Q: The target is the modulator of Rho-dependent transcription termination from Pseudomonadota.

Target sequence: MSKSAISCNLHDYVEIACLYHYQVKLTLRDRQTIEGKAIDTLSSANKCEYLLIDTGQKQQIELNQLKKLQVLTPNARFTEVIF

Starting nanobody, numbered sequentially along the chain: QVQLVESGGGLVQAGGSLRLSCAVSGRTSSIKAVGWFRQAPGKEREFVATIFWRVPFELYADSVKGRFTISRDTAKNMVFLQMNSLKIEDTALYYCAVLTRLRPGGEVRPEDYKYWGQGTQVTVSS

A model of the two together, with the target as the first chain:
Amino acid sequence: MSKSAISCNLHDYVEIACLYHYQVKLTLRDRQTIEGKAIDTLSSANKCEYLLIDTGQKQQIELNQLKKLQVLTPNARFTEVIF
Amino acid sequence: QVQLVESGGGLVQAGGSLRLSCAVSGRTSSIKAVGWFRQAPGKEREFVATIFWRVPFELYADSVKGRFTISRDTAKNMVFLQMNSLKIEDTALYYCAVLTRLRPGGEVRPEDYKYWGQGTQVTVSS
Repeated sequence: MSKSAISCNLHDYVEIACLYHYQVKLTLRDRQTIEGKAIDTLSSANKCEYLLIDTGQKQQIELNQLKKLQVLTPNARFTEVIF
Repeated sequence: QVQLVESGGGLVQAGGSLRLSCAVSGRTSSIKAVGWFRQAPGKEREFVATIFWRVPFELYADSVKGRFTISRDTAKNMVFLQMNSLKIEDTALYYCAVLTRLRPGGEVRPEDYKYWGQGTQVTVSS
């Protein structure tokens, strides 16, 4: 998996989704969609960055695989982010 | 490695206004948010407002919402707190502080803020 980082402001949006435990719908670059609660951001030793999402089980989604994050939680600070 | 200097405090009558400034210097690349906290004598520091550095979000304590406005000028590394309709209970030493890591609930917790200014006194008289 290649080492790449999303822009700092986009990472901050993901961190905010985790901060408020938003229910989100992720659209990945490979056309998959995943719904779940944003839990935390993680970094690997290779400086890859991940979103920990709870879909009924915890999954790690590499941030560079995100195309869109939609917020499903009502009254959230934002409604979607395009990566 | 971040330094903060507050200014703009003073004595003001109830119902009046003040504008506080926070000059941020040093290594600012790690900043996630800049917050204002206040401490009255004999009380714990309490959250007032915070503004995120790279996204357009602000938070306010319920006690100041609608009366206080936080803003930033990131090109000049400045954060401001416009305080309107001041009340006697707003009397406190006001601190600005820098958050370098976001954690759940951390934006309102003083213990999560890494760098602090020395404070500027606001005194509201009747």

A: All structures and binding changes here are computed predictions, not measurements.

Q: The binder's Leu102, in CDR3, grazes the target's Glu15 and Ile16. With isoleucine in its place, is the binder predicted to hold on more firmly?

A: No, less firmly, so the starting design remains the incumbent. No reliable pose emerges, and such light contacts do not explain the loss.

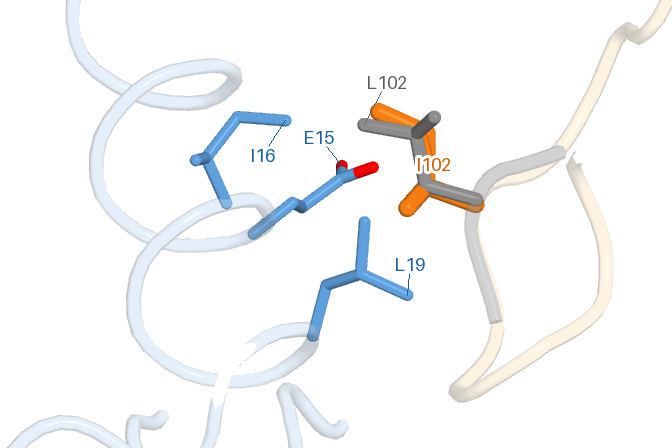
Isoleucine (orange) in place of the binder's Leu102 (gray), with target residues Glu15, Ile16 and Leu19 (blue). Here and below, any dashes link polar atoms that lie close in one sampled model; a bond that most other predictions lack is treated as absent in the text.

Q: In CDR2, Phe57 rests against the target's Tyr13, Ile16, Arg77 and Phe78. Does isoleucine in its place improve the modelled fit?

A: Yes, predicted binding improves, and this becomes the incumbent. Ile57 keeps only the Arg77 contact, so added packing is not the explanation. A smaller side chain may let the loop settle more comfortably.

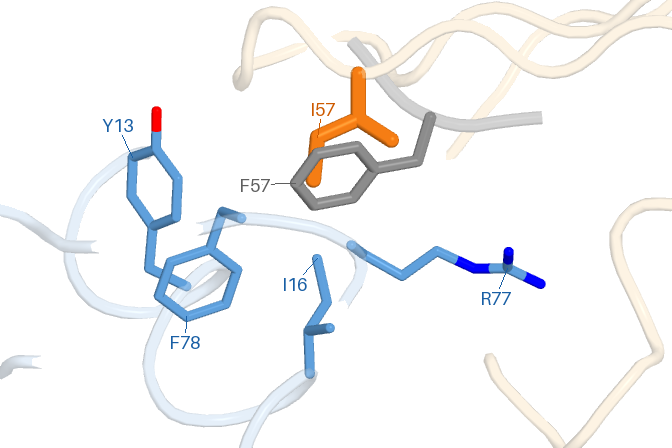
Isoleucine in place of Phe57, with the target's Tyr13, Ile16, Arg77 and Phe78.

Q: The binder's Val55, also in CDR2, lies against the target's Asn9 and Tyr13. Does tryptophan in its place make a stronger predicted binder?

A: No, a far weaker one, and it is dropped. The model finds no convincing arrangement, probably because the large indole cannot fit where valine meets the target's helix.

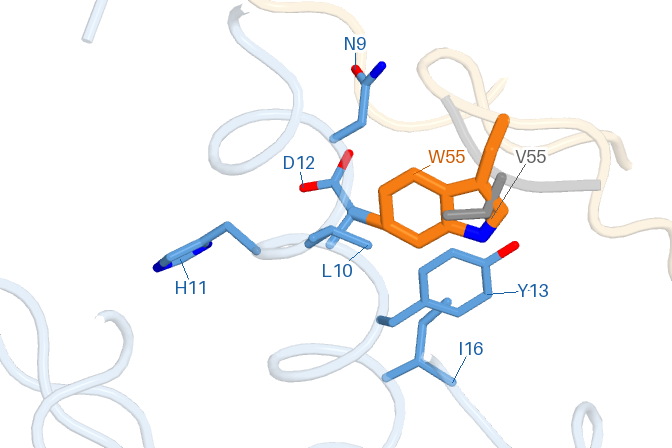
Tryptophan in place of Val55, with the target's Asn9, Asp12, Tyr13 and Ile16.

Q: The binder's Arg54, in CDR2, packs against target residues Cys8, Asn9 and Asp12, forming a salt bridge with the last. Its Arg103, in CDR3, brushes Leu19 and Tyr20. With glutamate in place of Arg54 and tyrosine in place of Arg103, does predicted binding stay the same?

A: No, it falls sharply, and neither is kept. The pose is uncertain. Putting a negative charge beside Asp12 is a plausible cause, but this step cannot separate the two replacements.

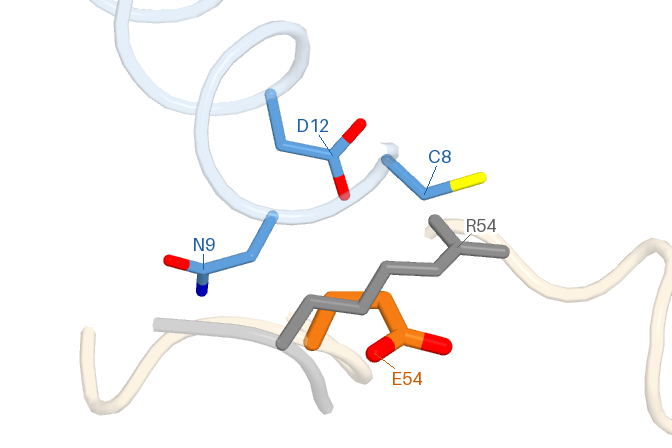
Glutamate in place of Arg54, with the target's Cys8, Asn9 and Asp12.

Q: Glutamine in place of the binder's Arg103, which skims the target's Leu19 and Tyr20, would impair predicted recognition. True?

A: Not true; it stays steady, and the incumbent stands. Gln103 just reaches Leu19, suggesting that this position is peripheral and its charge dispensable.

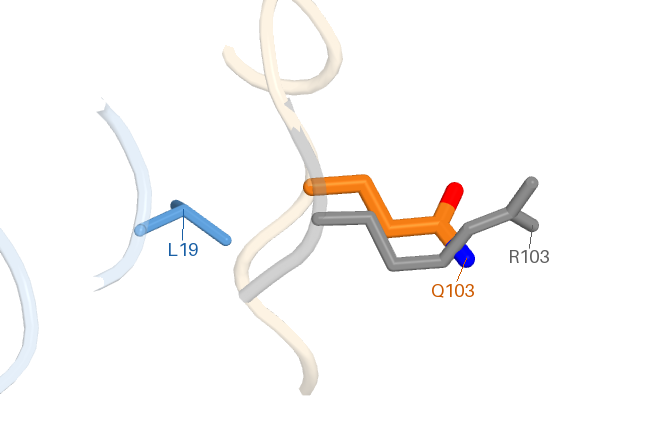
Glutamine in place of Arg103, with the target's Leu19.

Q: Does aspartate in place of the binder's Arg54, which meets the target's Cys8 and Asn9 and pairs with Asp12, cost any predicted binding?

A: Yes, a great deal, so arginine stays. No dependable pose remains. Reversing this charge is damaging by itself, presumably because attraction to Asp12 turns into repulsion.

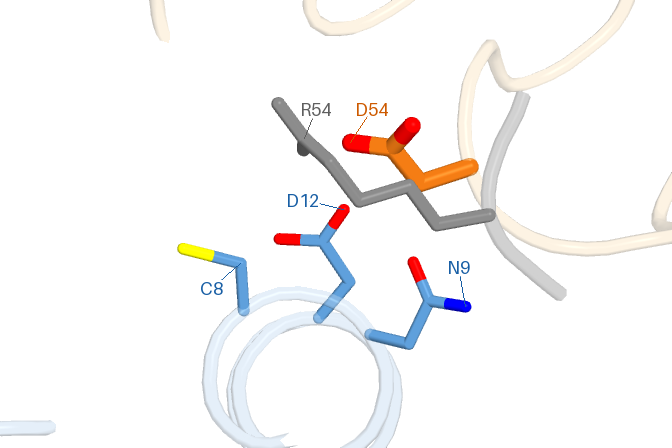
Aspartate in place of Arg54, with the target's Cys8, Asn9 and Asp12.

Q: Arg109, in CDR3, makes no lasting contact with the target. Would leucine in its place give a firmer predicted hold?

A: No, about as firm as before, and it is not adopted. Leu109 also stays clear of the target, which likely explains the indifference.

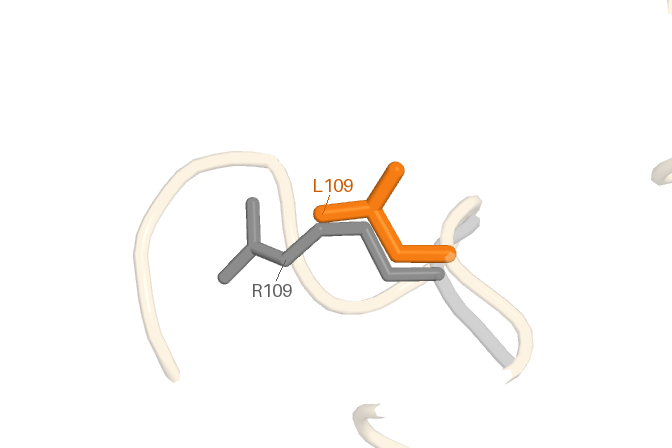
Leucine in place of Arg109, with no target residue near enough to draw.

Q: The binder's Ile57 leans on the target's Arg77. Does tryptophan in its place improve the modelled complementarity?

A: No, predicted binding worsens greatly, with no trustworthy pose, and isoleucine stays. Isoleucine outranks both phenylalanine and tryptophan here, which suggests limited room.

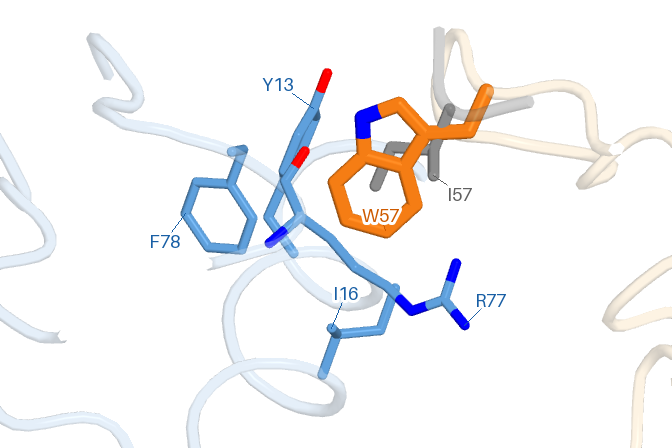
Tryptophan in place of Ile57, with the target's Tyr13, Ile16, Arg77 and Phe78.

Q: Lys32, in CDR1, forms salt bridges with the target's Asp12 and Glu15. Is the variant with arginine in its place expected to bind more strongly?

A: No, about as well, so lysine remains. Arg32 makes both bridges too; either positive group seems to suit these neighboring acids on the helix.

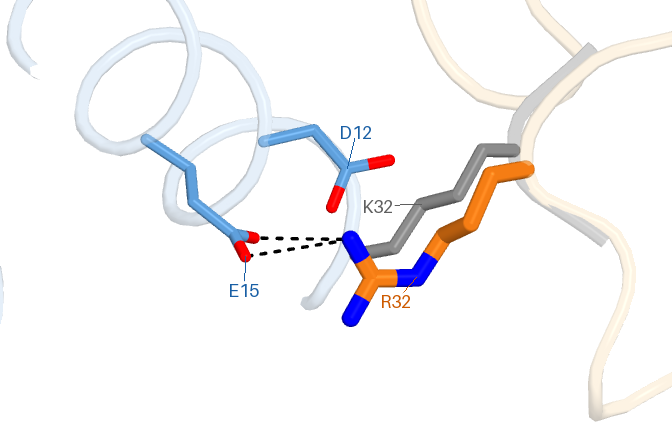
Arginine in place of Lys32, with the target's Asp12 and Glu15.

Q: In CDR2, Val55 touches the target's Asn9 and Tyr13, and Leu59 touches Arg77. With asparagine in place of Val55 and tryptophan in place of Leu59, would computed binding be unchanged?

A: No, it drops steeply, and both are discarded. The complex has no well-defined pose. Polarity at 55 or bulk at 59 could be responsible, or both.

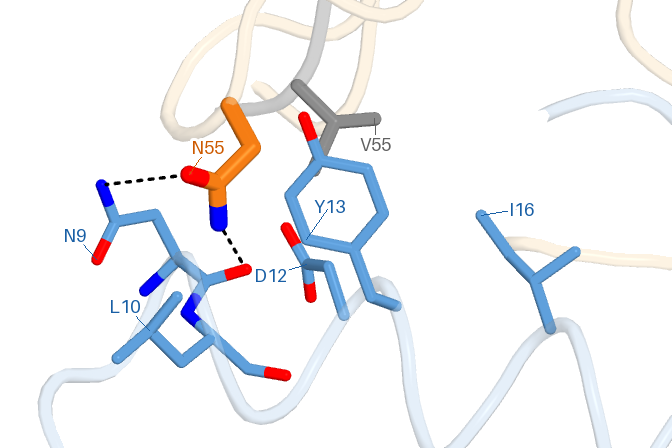
Asparagine in place of Val55, with the target's Asn9, Tyr13 and Ile16.

Q: The binder's Leu59 sits against the target's Arg77, while Pro110, in CDR3, has no stable contact. Aspartate in place of Leu59 with valine in place of Pro110 would impair predicted recognition. True?

A: Not true; it improves, and both enter the incumbent. Asp59 forms a salt bridge with Arg77 and a hydrogen bond to the target's Tyr20, while Val110 makes no steady contact.

The binder's Phe52 now reaches Leu19, and Ile57 reaches Tyr13 and Ile16. Its Pro104 leaves Leu19, and Glu107 loses a hydrogen bond to Tyr20. The new charge pair is an appealing explanation, but neither replacement is tested alone.

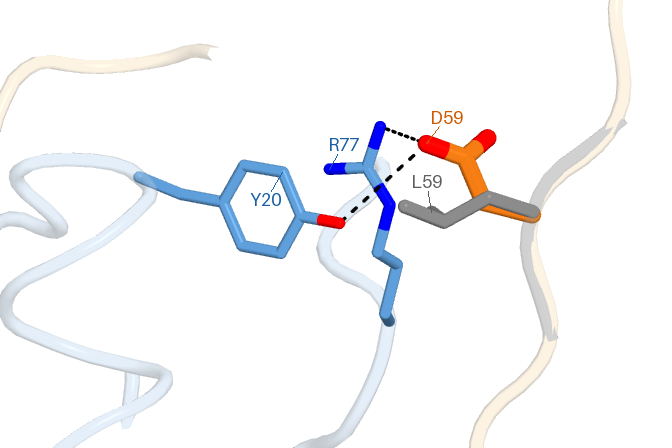
Aspartate in place of Leu59, with the target's Tyr20 and Arg77 and the old binder laid onto the new pose.

Q: The binder's Arg54 still contacts the target's Cys8 and Asn9 and bridges to Asp12. Does lysine in its place carry a predicted cost?

A: Yes, binding weakens in the model, and arginine is retained. Lys54 touches only Asp12, without the salt bridge. Positive charge alone seems insufficient; arginine's reach and broad guanidinium group probably matter.

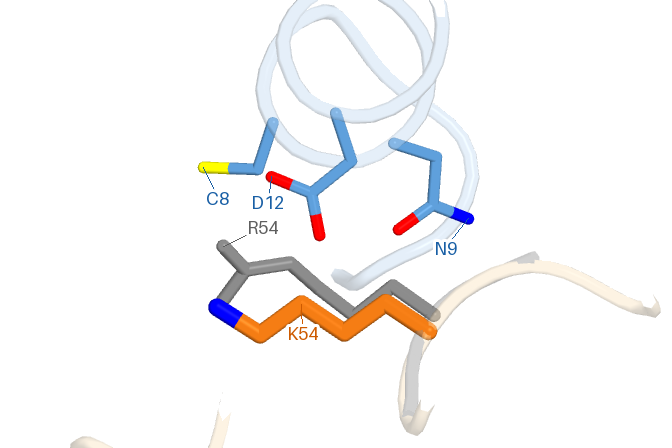
Lysine in place of Arg54, with the target's Cys8, Asn9 and Asp12.

Q: The binder's Asp59 hydrogen-bonds to the target's Tyr20 and pairs with Arg77. Would glutamate in its place tighten the predicted grip?

A: No, it is much the same, and aspartate stays. Glu59 preserves both interactions, and the binder's Gly105 gains a backbone hydrogen bond with the target's Cys18. Either length of acid apparently serves.

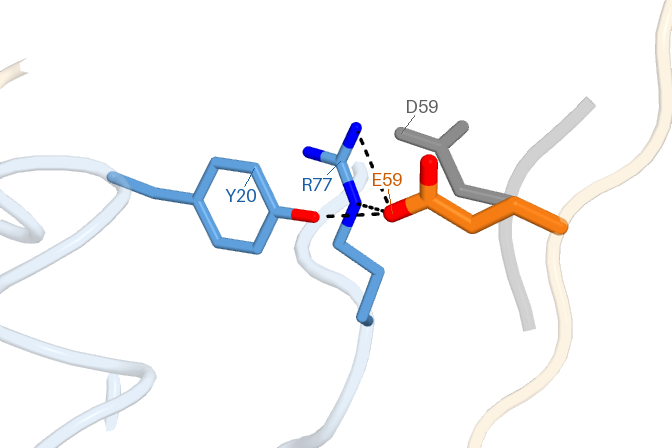
Glutamate in place of Asp59, with the target's Tyr20 and Arg77.

Q: In CDR3, Pro104 packs against the target's Cys18 and Asp40, and Glu107 grazes Leu19. Does leucine in place of each improve the modelled fit?

A: No, predicted binding is essentially unchanged, as is the incumbent. Leu104 meets the target's His21 and Leu107 rests on Leu19. However, the binder's Gly106 loses its backbone hydrogen bond with Leu19, and Val108 loses its packing there. Gains and losses may cancel.

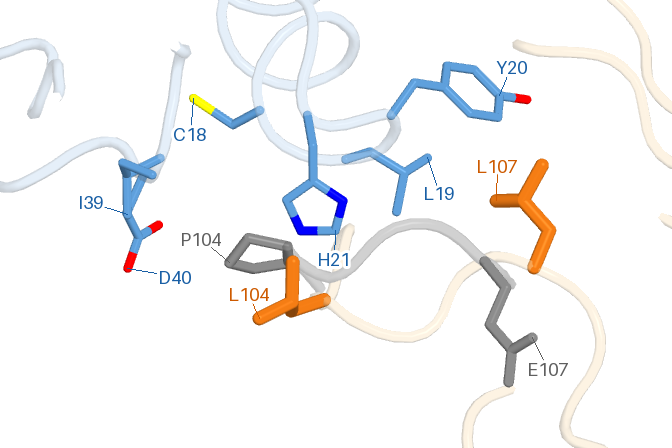
Leucines in place of Pro104 and Glu107, with the target's Cys18, Leu19, His21 and Asp40.

Q: Phe52, in CDR2, covers the target's Ile16 and Leu19. Does threonine in its place yield a stronger predicted binder?

A: No, a much weaker one with no settled pose, and it is rejected. Threonine is probably too small and polar to cover this hydrophobic stretch of helix.

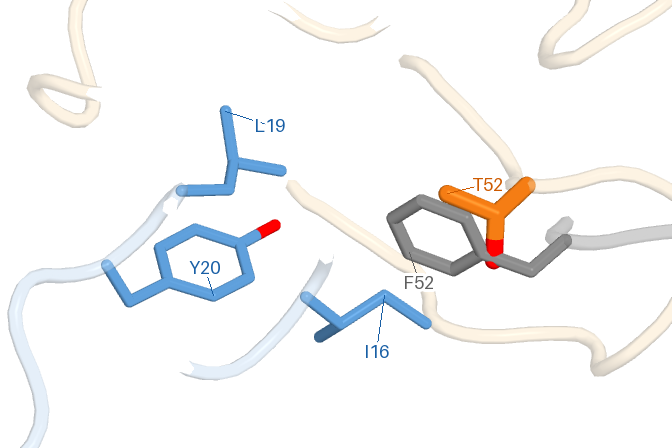
Threonine in place of Phe52, with the target's Ile16, Leu19 and Tyr20.

Q: If tyrosine in place of that same Phe52, over Ile16 and Leu19, were the only difference from the incumbent, would predicted binding remain the same?

A: Yes, roughly, so phenylalanine stays. Tyr52 keeps Ile16 and trades the Leu19 contact for a hydrogen bond to the target's Tyr20. The binder's Gly105 gains a backbone bond with Cys18, while Ile57 leaves Ile16. The aromatic ring appears to be what counts.

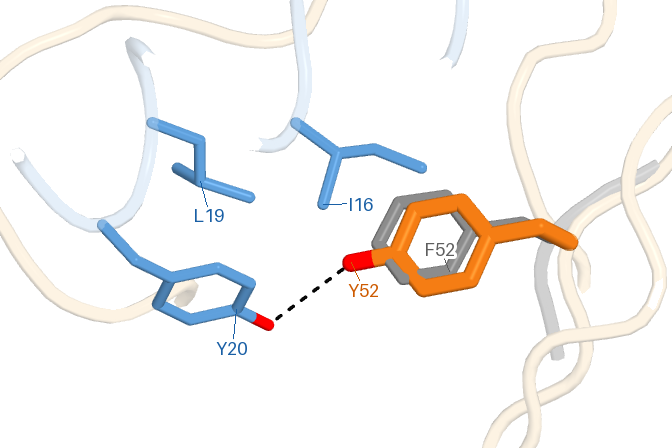
Tyrosine in place of Phe52, with the target's Ile16, Leu19 and Tyr20.

Q: Leucine in place of the binder's Lys32, which bridges to the target's Asp12 and Glu15, would impair predicted recognition. True?

A: True, and lysine is kept. Leu32 touches Asp12 but cannot form salt bridges. The binder's Pro104 also slips off Cys18, and Gly106 loses its backbone bond with Leu19. Since arginine is tolerated, the missing charge is the likely cause.

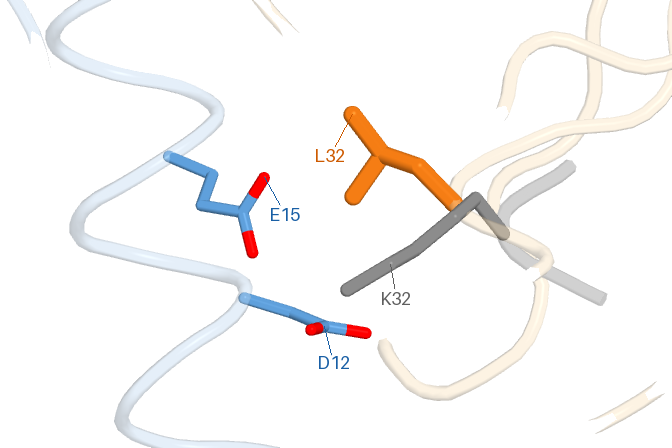
Leucine in place of Lys32, with the target's Asp12 and Glu15.

Q: The binder's Leu102 now packs against the target's Glu15. Does isoleucine in its place cost predicted binding in this incumbent?

A: No, it gains, and this becomes the incumbent. Ile102 contacts Glu15, Ile16 and Leu19, though the binder's Val108 lets go of Leu19. The same replacement hurts the starting design, so the intervening changes at 57, 59 and 110 may position the loop where isoleucine's branching fits.

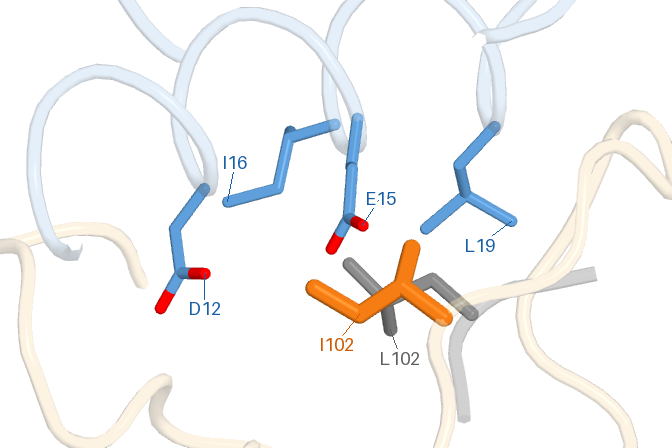
Isoleucine in place of Leu102, with the target's Glu15, Ile16 and Leu19.

Q: Val108, in CDR3, lies against the target's Tyr20. With leucine in its place, is the hold predicted to be firmer?

A: Yes, firmer, and leucine joins the incumbent. Leu108 packs against Leu19 instead, while the binder's Phe52 loses that contact. The longer side chain may cover this hydrophobic residue better.

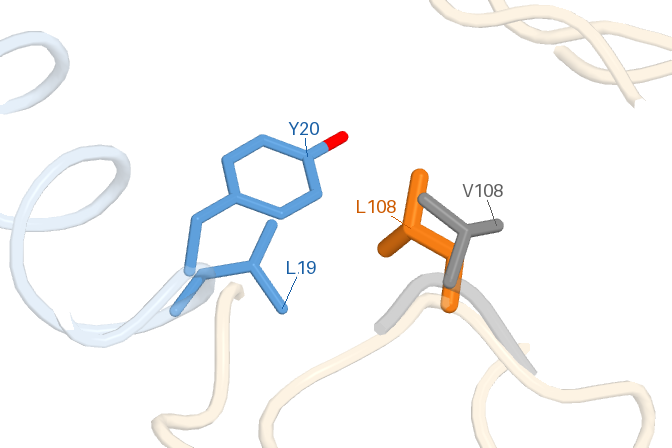
Leucine in place of Val108, with the target's Leu19 and Tyr20.

Q: Which design comes out best overall?

A: This latest incumbent, carrying Ile57, Asp59, Ile102, Leu108 and Val110. It is predicted to bind far better than the start, with a confidently modelled interface.

Final sequence: QVQLVESGGGLVQAGGSLRLSCAVSGRTSSIKAVGWFRQAPGKEREFVATIFWRVPIEDYADSVKGRFTISRDTAKNMVFLQMNSLKIEDTALYYCAVLTRIRPGGELRVEDYKYWGQGTQVTVSS

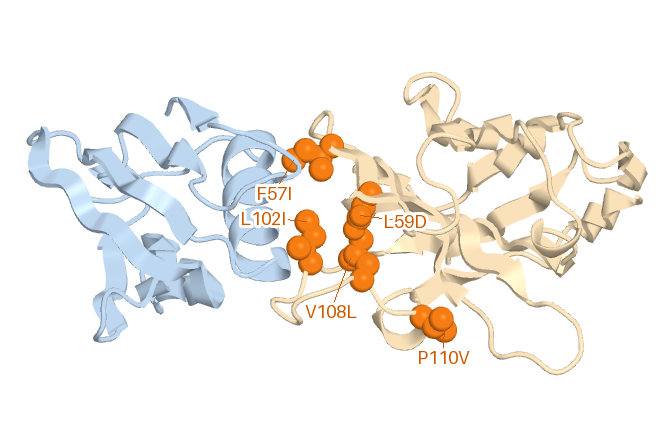
The whole final complex, with the target pale blue, the binder pale orange and side chains that differ from the start as orange spheres.

Q: What does this target want from a binder?

A: The predictions favor positive charges facing the acids on its helix: lysine or arginine at binder position 32 for Asp12 and Glu15, and specifically arginine at 54 for Asp12. At 59, either aspartate or glutamate pairs with the target's loop residue Arg77 and hydrogen-bonds to Tyr20.

Over the target's Tyr13, Ile16 and Leu19, they favor closely fitted hydrophobic side chains: an aromatic ring at 52, valine at 55, isoleucine at 57, leucine at 108 and, once the other replacements are present, isoleucine at 102. The binder's Pro104 and Gly106 backbone add contacts, though those can be traded for others, while 103 and 109 look less demanding.

The choices to avoid, by these predictions, are acids or lysine at 54, loss of charge at 32, a small polar residue at 52, and tryptophan at 55 or 57.